Nanobody design against a bacterial HicB family antitoxin

Target, a type II toxin-antitoxin system HicB family antitoxin: MKNSSSSKYEIIIYWDNQDNIFVAEVPDLPGCSAHGKTQVAAVQNVNDAVELWLETAHKFGDEIPQPRRHQLAA

Starting nanobody, numbered sequentially like the target: QVQLQESGGGLVQAGGSLRLSCAASGSISSIIAIGWYRQAPGKQRELLASITRGGGAIYADSVKDRFTISRDNAKNTVYLQINSLKPEDTAVYYCNSLNRTPSGGTEDYWGQGTQVTVSS

Structure prediction before any mutation:
């Protein structure tokens, strides 16, 4: 299990009825997404995408958004 | 060492589509992600999309509605589907491999590029 900075970004997981697959997206990182046949797979794949997003942004000198705290009511 | 072989570029009319392919060989076990960039004359090279071994993807905002990256792990090949092409998409398209080094850092490998030309 990776405890890198990639694990601190909020992940939204939802079911896509057209493709019959779970989709994971990272709202704070535009264009960062993954999918999986299970929720666990989607999370694993999107964590790898977050690390890639951050590495790519660093390489090109792009601003890296701060992770937000989850804002939904408990 | 990773070798990248691009294919699928060419001339296409505006509104058309192309599928670019990037076949990877060599030290493929160290690859973190394979991606596509492009560079038009007089412009900076820009990231279009990149995909991890497990299928996680990142996209530039400018293309995420028109471009789709995918991966065939059995063939060690990454595809970029480029739809609804416009003349401003004319560029050399480069495949890139991001690799983990033994020291824990990263390094890039680049293909030779494939020309995409979009005519009106």
């Amino acid at each position: 299990m990776k405890n890198s900075s990639s694990s601190k970004y909020e992940i939204i997981i939802y079911w896509d009825n057209q493709d019959n697959i779970f989709v994971a997206e990272v709202p704070d990182l535009p264009g960062c997404s993954a999918h999986g046949k299970t929720q666990v797979a989607a999370v694993q794949n999107v964590n790898d995408a977050v690390e890639l997003w951050l590495e790519t942004a660093h390489k090109f000198g792009d601003e890296i958004p701060q992770p937000r705290r989850h804002q939904l009511a408990a | 060492q990773v070798q990248l072989q691009e294919s699928g570029g060419g001339l296409v009319q505006a509104g058309g589509s192309l599928r670019l392919s990037c076949a990877a060989s060599g030290s493929i076990s160290s690859i973190i992600a394979i991606g596509w960039y492009r560079q038009a004359p007089g412009k900076q090279r820009e990231l279009l999309a990149s995909i991890t071994r497990g299928g996680g993807a990142i996209y530039a905002d400018s293309v995420k509605d028109r471009f789709t990256i995918s991966r065939d792990n059995a063939k060690n090949t990454v595809y970029l589907q480029i739809n609804s092409l416009k003349p401003e998409d004319t560029a050399v398209y480069y495949c890139n491999s991001l690799n983990r080094t033994p020291s824990g850092g990263t390094e890039d490998y680049w293909g030779q590029g494939t020309q995409v030309t979009v005519s009106s």

All structures and shifts in binding described here come from computation, and none has been checked by experiment.

1. The first variant carries T52→N in CDR2 of the binder, where threonine rests against D48 and L52 on a target helix. Predicted affinity decreases sharply, so the starting design remains the template. No reliable complex emerges. Asparagine is more polar and lacks threonine's methyl group, which probably makes it a poor neighbor for leucine.

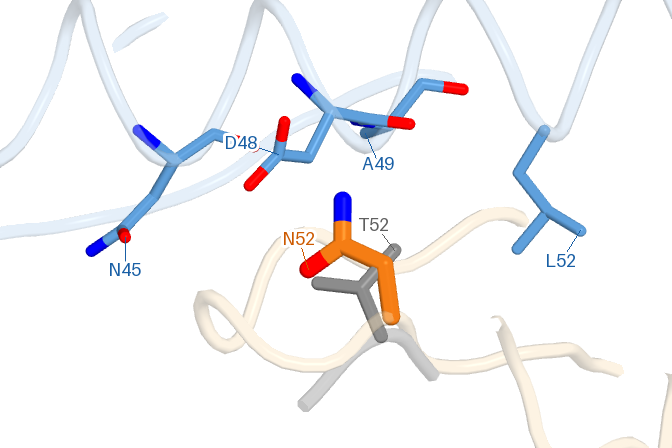
T52→N overlaid on the template's pose near target N45, D48, A49 and L52, with the old side chain gray, the new one orange and target residues blue. The close-ups each come from a single predicted structure, whose polar contacts are dashed; the text counts only contacts that most of the models share.

2. In CDR3, D108→A replaces an aspartate that forms a salt bridge with target K59. The edit is expected to reduce affinity greatly and is dropped. The binder's placement becomes uncertain. Alanine cannot pair with lysine, suggesting that this charge pair helps anchor the loop.

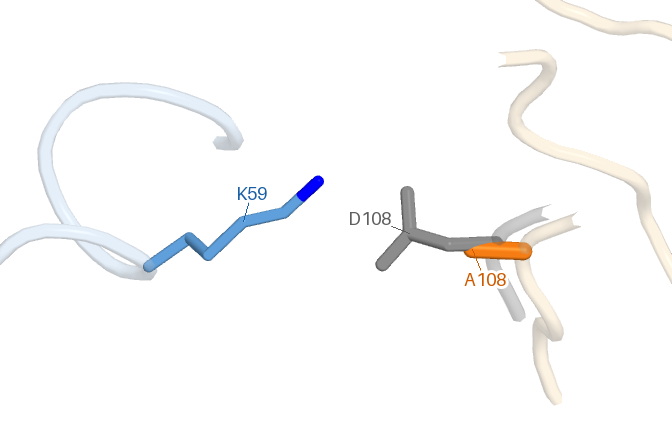
D108→A overlaid on the template's pose beside target K59.

3. I51→F enlarges a CDR2 residue that only grazes target L52. A large drop in predicted affinity follows, and the template is kept. The variant has no dependable docking position, a result that so marginal a contact does not explain.

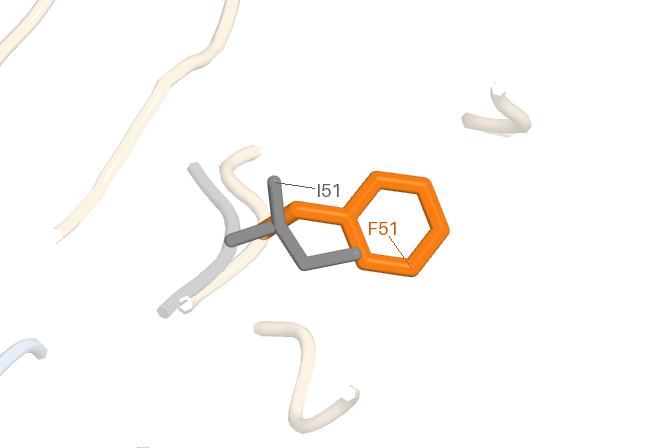
I51→F, with no target residue near enough to be drawn.

4. I32→F alters a CDR1 residue that makes no lasting contact with the target. Predicted affinity increases, and this variant becomes the template. F32 lies against target E51 and L52, while binder R100 gains salt bridges to E51 and E55. The ring probably reaches nonpolar surface that isoleucine misses, and may also help position CDR3.

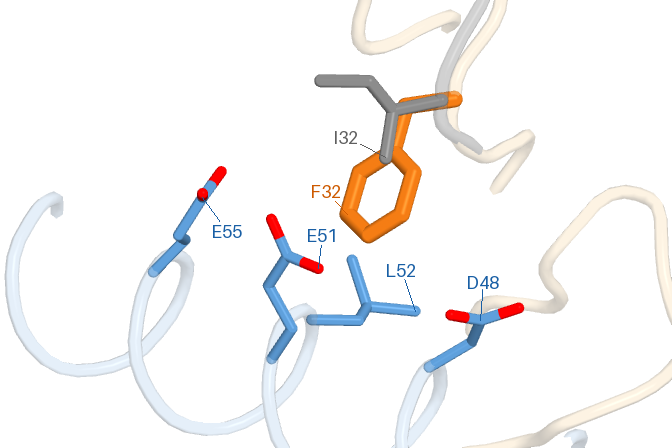
I32→F near target D48, E51, L52 and E55.

5. F32→L exchanges the ring resting on target E51 and L52 for a smaller aliphatic group. This is expected to reduce affinity, so F32 stays. Binder L32 makes no persistent contact, and R100 loses its salt bridges to target E51 and E55. Hydrophobicity alone seems insufficient without the ring's reach and flat face.

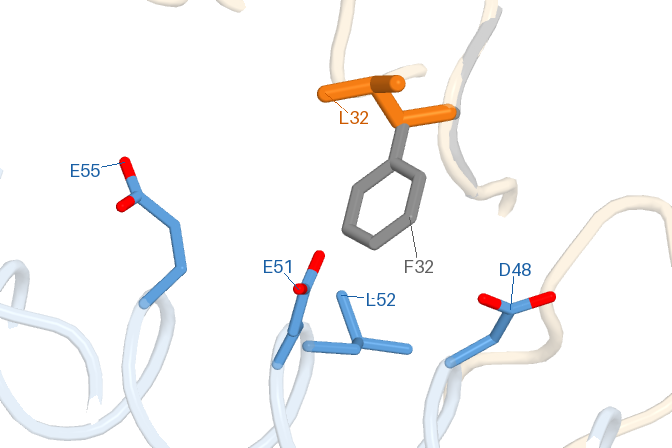
F32→L near target D48, E51, L52 and E55.

6. F32→L/L98→R again replaces the ring on target E51 and L52, and changes a CDR3 leucine that brushes target L52, E55 and K59. Predicted affinity decreases steeply, and neither edit is kept. No credible pose is found. Since F32→L alone costs less, arginine appears to add harm, perhaps through its bulk or its positive charge near K59.

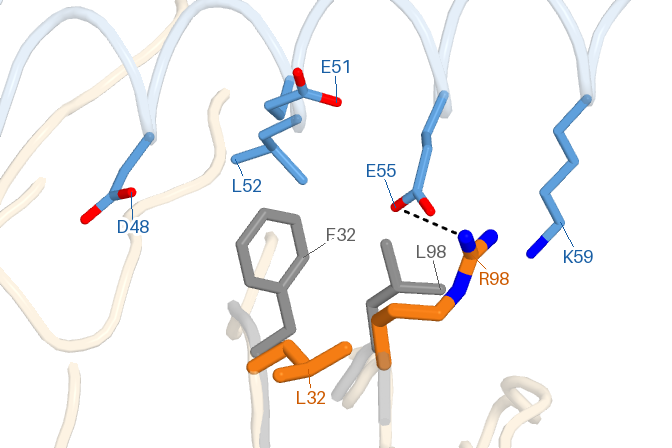
F32→L/L98→R with target D48, E51, L52, E55 and K59.

7. G54→I/G56→M adds side chains in CDR2. The backbone of G54 hydrogen-bonds to target N45, and G56 lightly touches target S33, A34, N45 and A49. The pair is expected to reduce affinity severely and is discarded. The complex cannot be modelled with confidence. The loop may need glycine's small size or flexibility, though either edit could be responsible.

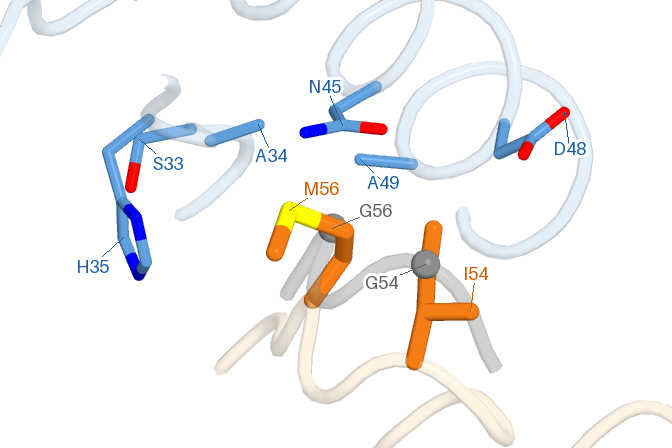
G54→I/G56→M near target S33, A34, H35, N45, D48 and A49.

8. F32→Y/I51→M adds a hydroxyl to the ring on target E51 and L52 and replaces the isoleucine skimming L52. Predicted affinity decreases, leaving the template as it is. Y32 retains the ring's contacts and hydrogen-bonds to the target backbone at D48 and L52, while M51 remains peripheral. Burying a hydroxyl may cost more than those bonds return, but the effects of the edits cannot be separated.

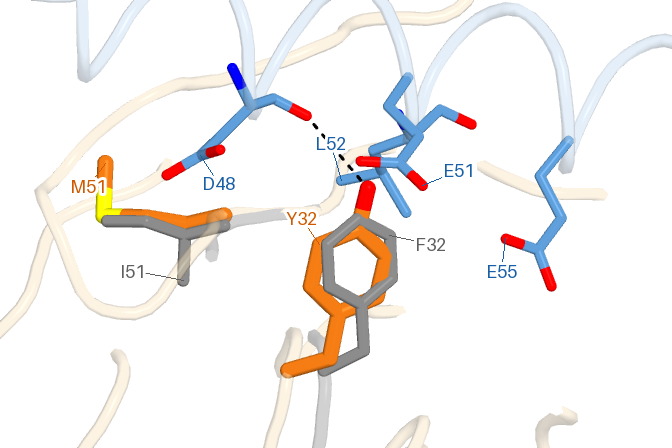
F32→Y/I51→M with target D48, E51, L52 and E55.

9. F32→I/L98→F removes the CDR1 ring from target E51 and L52 and places a ring at binder position 98, where leucine brushes target L52, E55 and K59. Predicted affinity falls a long way, and the template stands. No convincing complex forms. The starting design docks with I32 and differs from this variant only at 98, so F98 may be too bulky for the site.

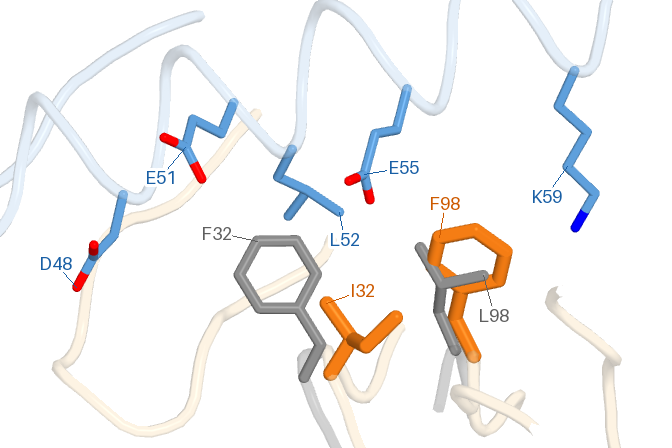
F32→I/L98→F with target D48, E51, L52, E55 and K59.

10. F32→A/I58→L removes the ring from target E51 and L52 and reshapes a CDR2 residue nestled against target C32, L52, W53 and T56. These edits are expected to reduce affinity markedly and are set aside. The model yields no trustworthy pose. Alanine gives up the ring's surface, and leucine's different branching may fit the hydrophobic patch poorly, but their shares are unknown.

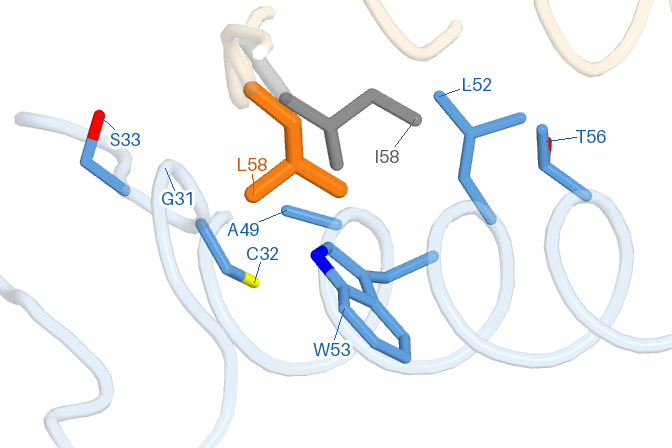
I58→L overlaid on the template's pose among target G31, C32, S33, A49, L52, W53 and T56.

11. T106→F changes a CDR3 threonine that only just reaches target E55 in the template. The edit is expected to enhance affinity and joins F32 in the new template. F106 lies across target E51 and E55, although binder R100 loses its salt bridge to E55. Glutamate has a nonpolar stem, and covering these stems with a ring plausibly outweighs the lost pairing.

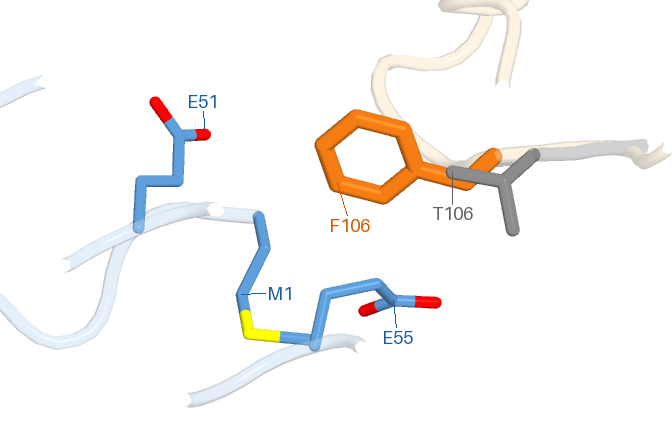
T106→F with target M1, E51 and E55.

12. F32→Y/G54→S modifies the ring now touching target D48, E51 and L52, along with the glycine whose backbone bonds to target N45. Predicted affinity decreases substantially, so both edits are rejected. Y32 again hydrogen-bonds to the backbone of D48 and L52, and S54 bonds to D48 in place of N45. The new polar contacts may not repay the cost of shedding water or straining the loop, though neither edit is isolated.

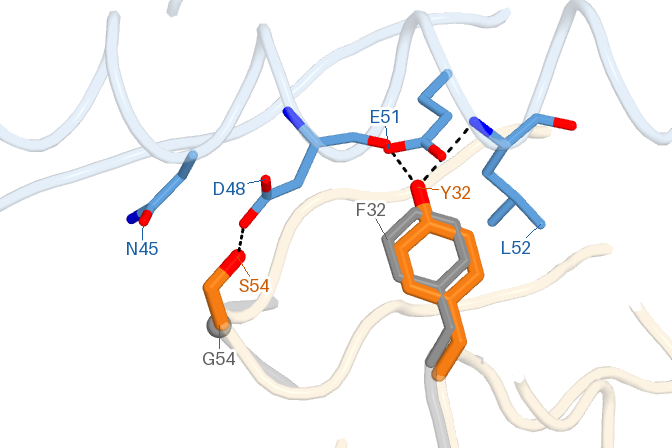
F32→Y/G54→S with target N45, D48, E51 and L52.

13. N96→R replaces a CDR3 asparagine that makes only glancing contact with target K59. The result is a large decrease in predicted affinity, and N96 is retained. R96 brings a positive charge close to the lysine, so repulsion is the likely cause. Contact with target T56 also shifts from binder I58 to binder L47.

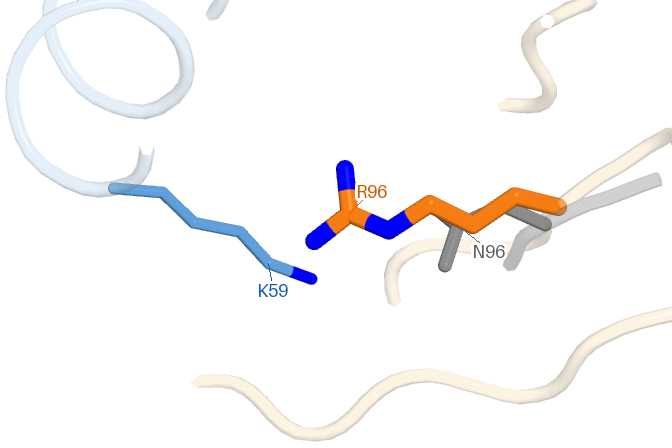
N96→R beside target K59.

14. L98→V shortens the CDR3 leucine, which now rests on target E55. Predicted affinity is essentially unchanged, and the template keeps leucine. V98 only brushes target L52 and K59, suggesting that the contact with E55 contributes little.

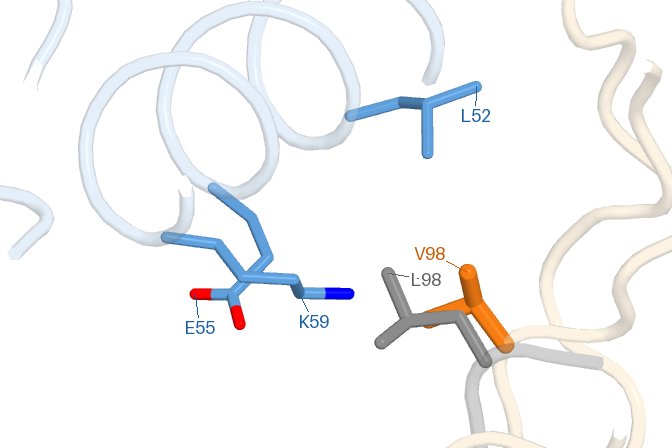
L98→V with target L52, E55 and K59.

15. I51→Y/Y59→T edits CDR2, where I51 grazes target L52 and Y59 makes a backbone hydrogen bond with the backbone of target G31. Predicted affinity increases, and both edits enter the template. Y51 still only grazes L52, and T59 preserves the bond, which needs no particular side chain. Binder S50 loses contact with target L52, as does binder I58 with target C32. The contacts do not explain the gain, and neither edit can take the credit alone.

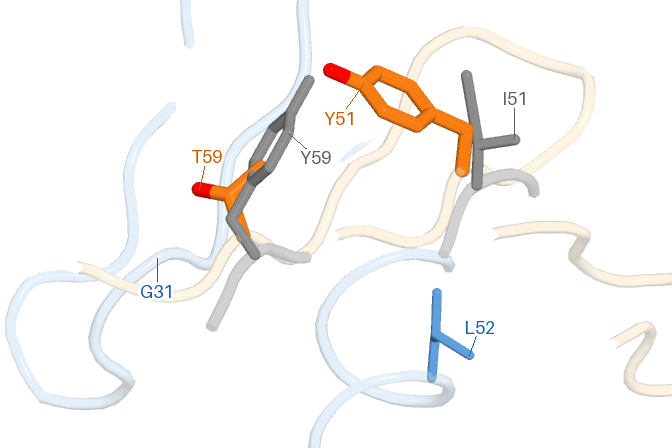
I51→Y/Y59→T with target G31 and L52.

16. L98→V is applied to this updated template, where leucine still lies against target E55. Predicted affinity stays about level, so the edit is not adopted. V98 now sits against target L52, apparently trading one modest contact for another.

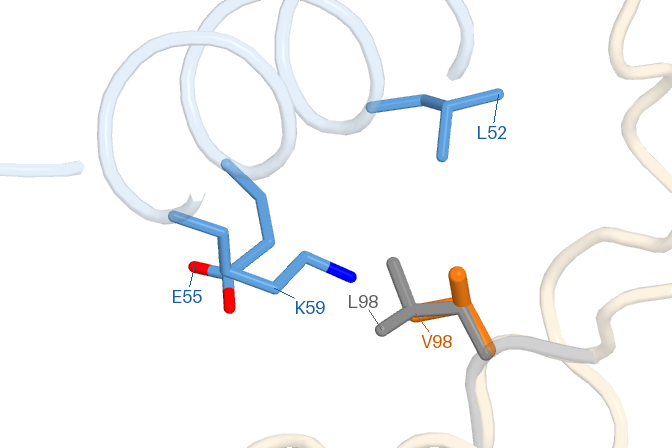
L98→V in the updated template, with target L52, E55 and K59.

The best design overall carries I32→F/I51→Y/Y59→T/T106→F. Its interface is modelled with confidence, and its predicted affinity is far above that of the start.

Final sequence: QVQLQESGGGLVQAGGSLRLSCAASGSISSIFAIGWYRQAPGKQRELLASYTRGGGAITADSVKDRFTISRDNAKNTVYLQINSLKPEDTAVYYCNSLNRTPSGGFEDYWGQGTQVTVSS

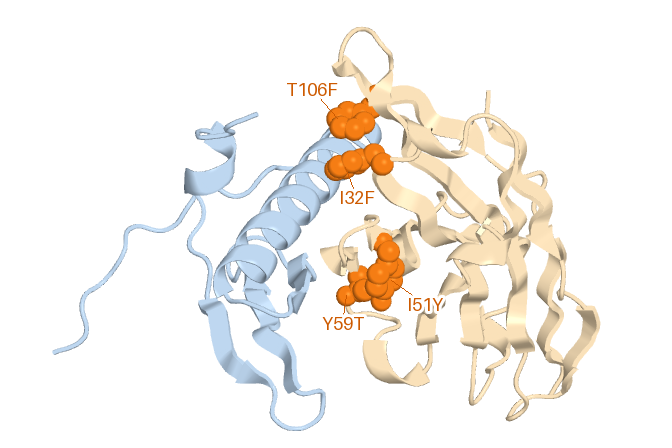
The final complex, with the target pale blue, the binder pale orange and side chains that differ from the start as orange spheres.

The predictions favor a binder that covers the helical face around target L52 with closely fitting, largely nonpolar side chains. Phenylalanine suits binder position 32, over target D48, E51 and L52, and position 106, over E51 and E55. Binder A33 and T52 also meet L52, I58 covers target L52, W53 and T56, and framework Y37 rests on target F60. Position 98 accepts leucine or valine.

Around this patch, the models favor complementary charges, with binder D108 opposite target K59 and binder R100 opposite target E51. They also retain the CDR2 backbone hydrogen bonds, from G54 to target N45, A57 to target S33 and T59 to target G31. Y51 and T59 are supported only as a pair.

The predictions argue against positive charge near target K59, loss of the binder's D108, asparagine at 52, aliphatic residues at 32, bulky residues at 98 and I51→F on its own. Tyrosine at 32, leucine at 58 and replacements for the glycines at 54 and 56 also merit caution, although each appears only alongside another edit.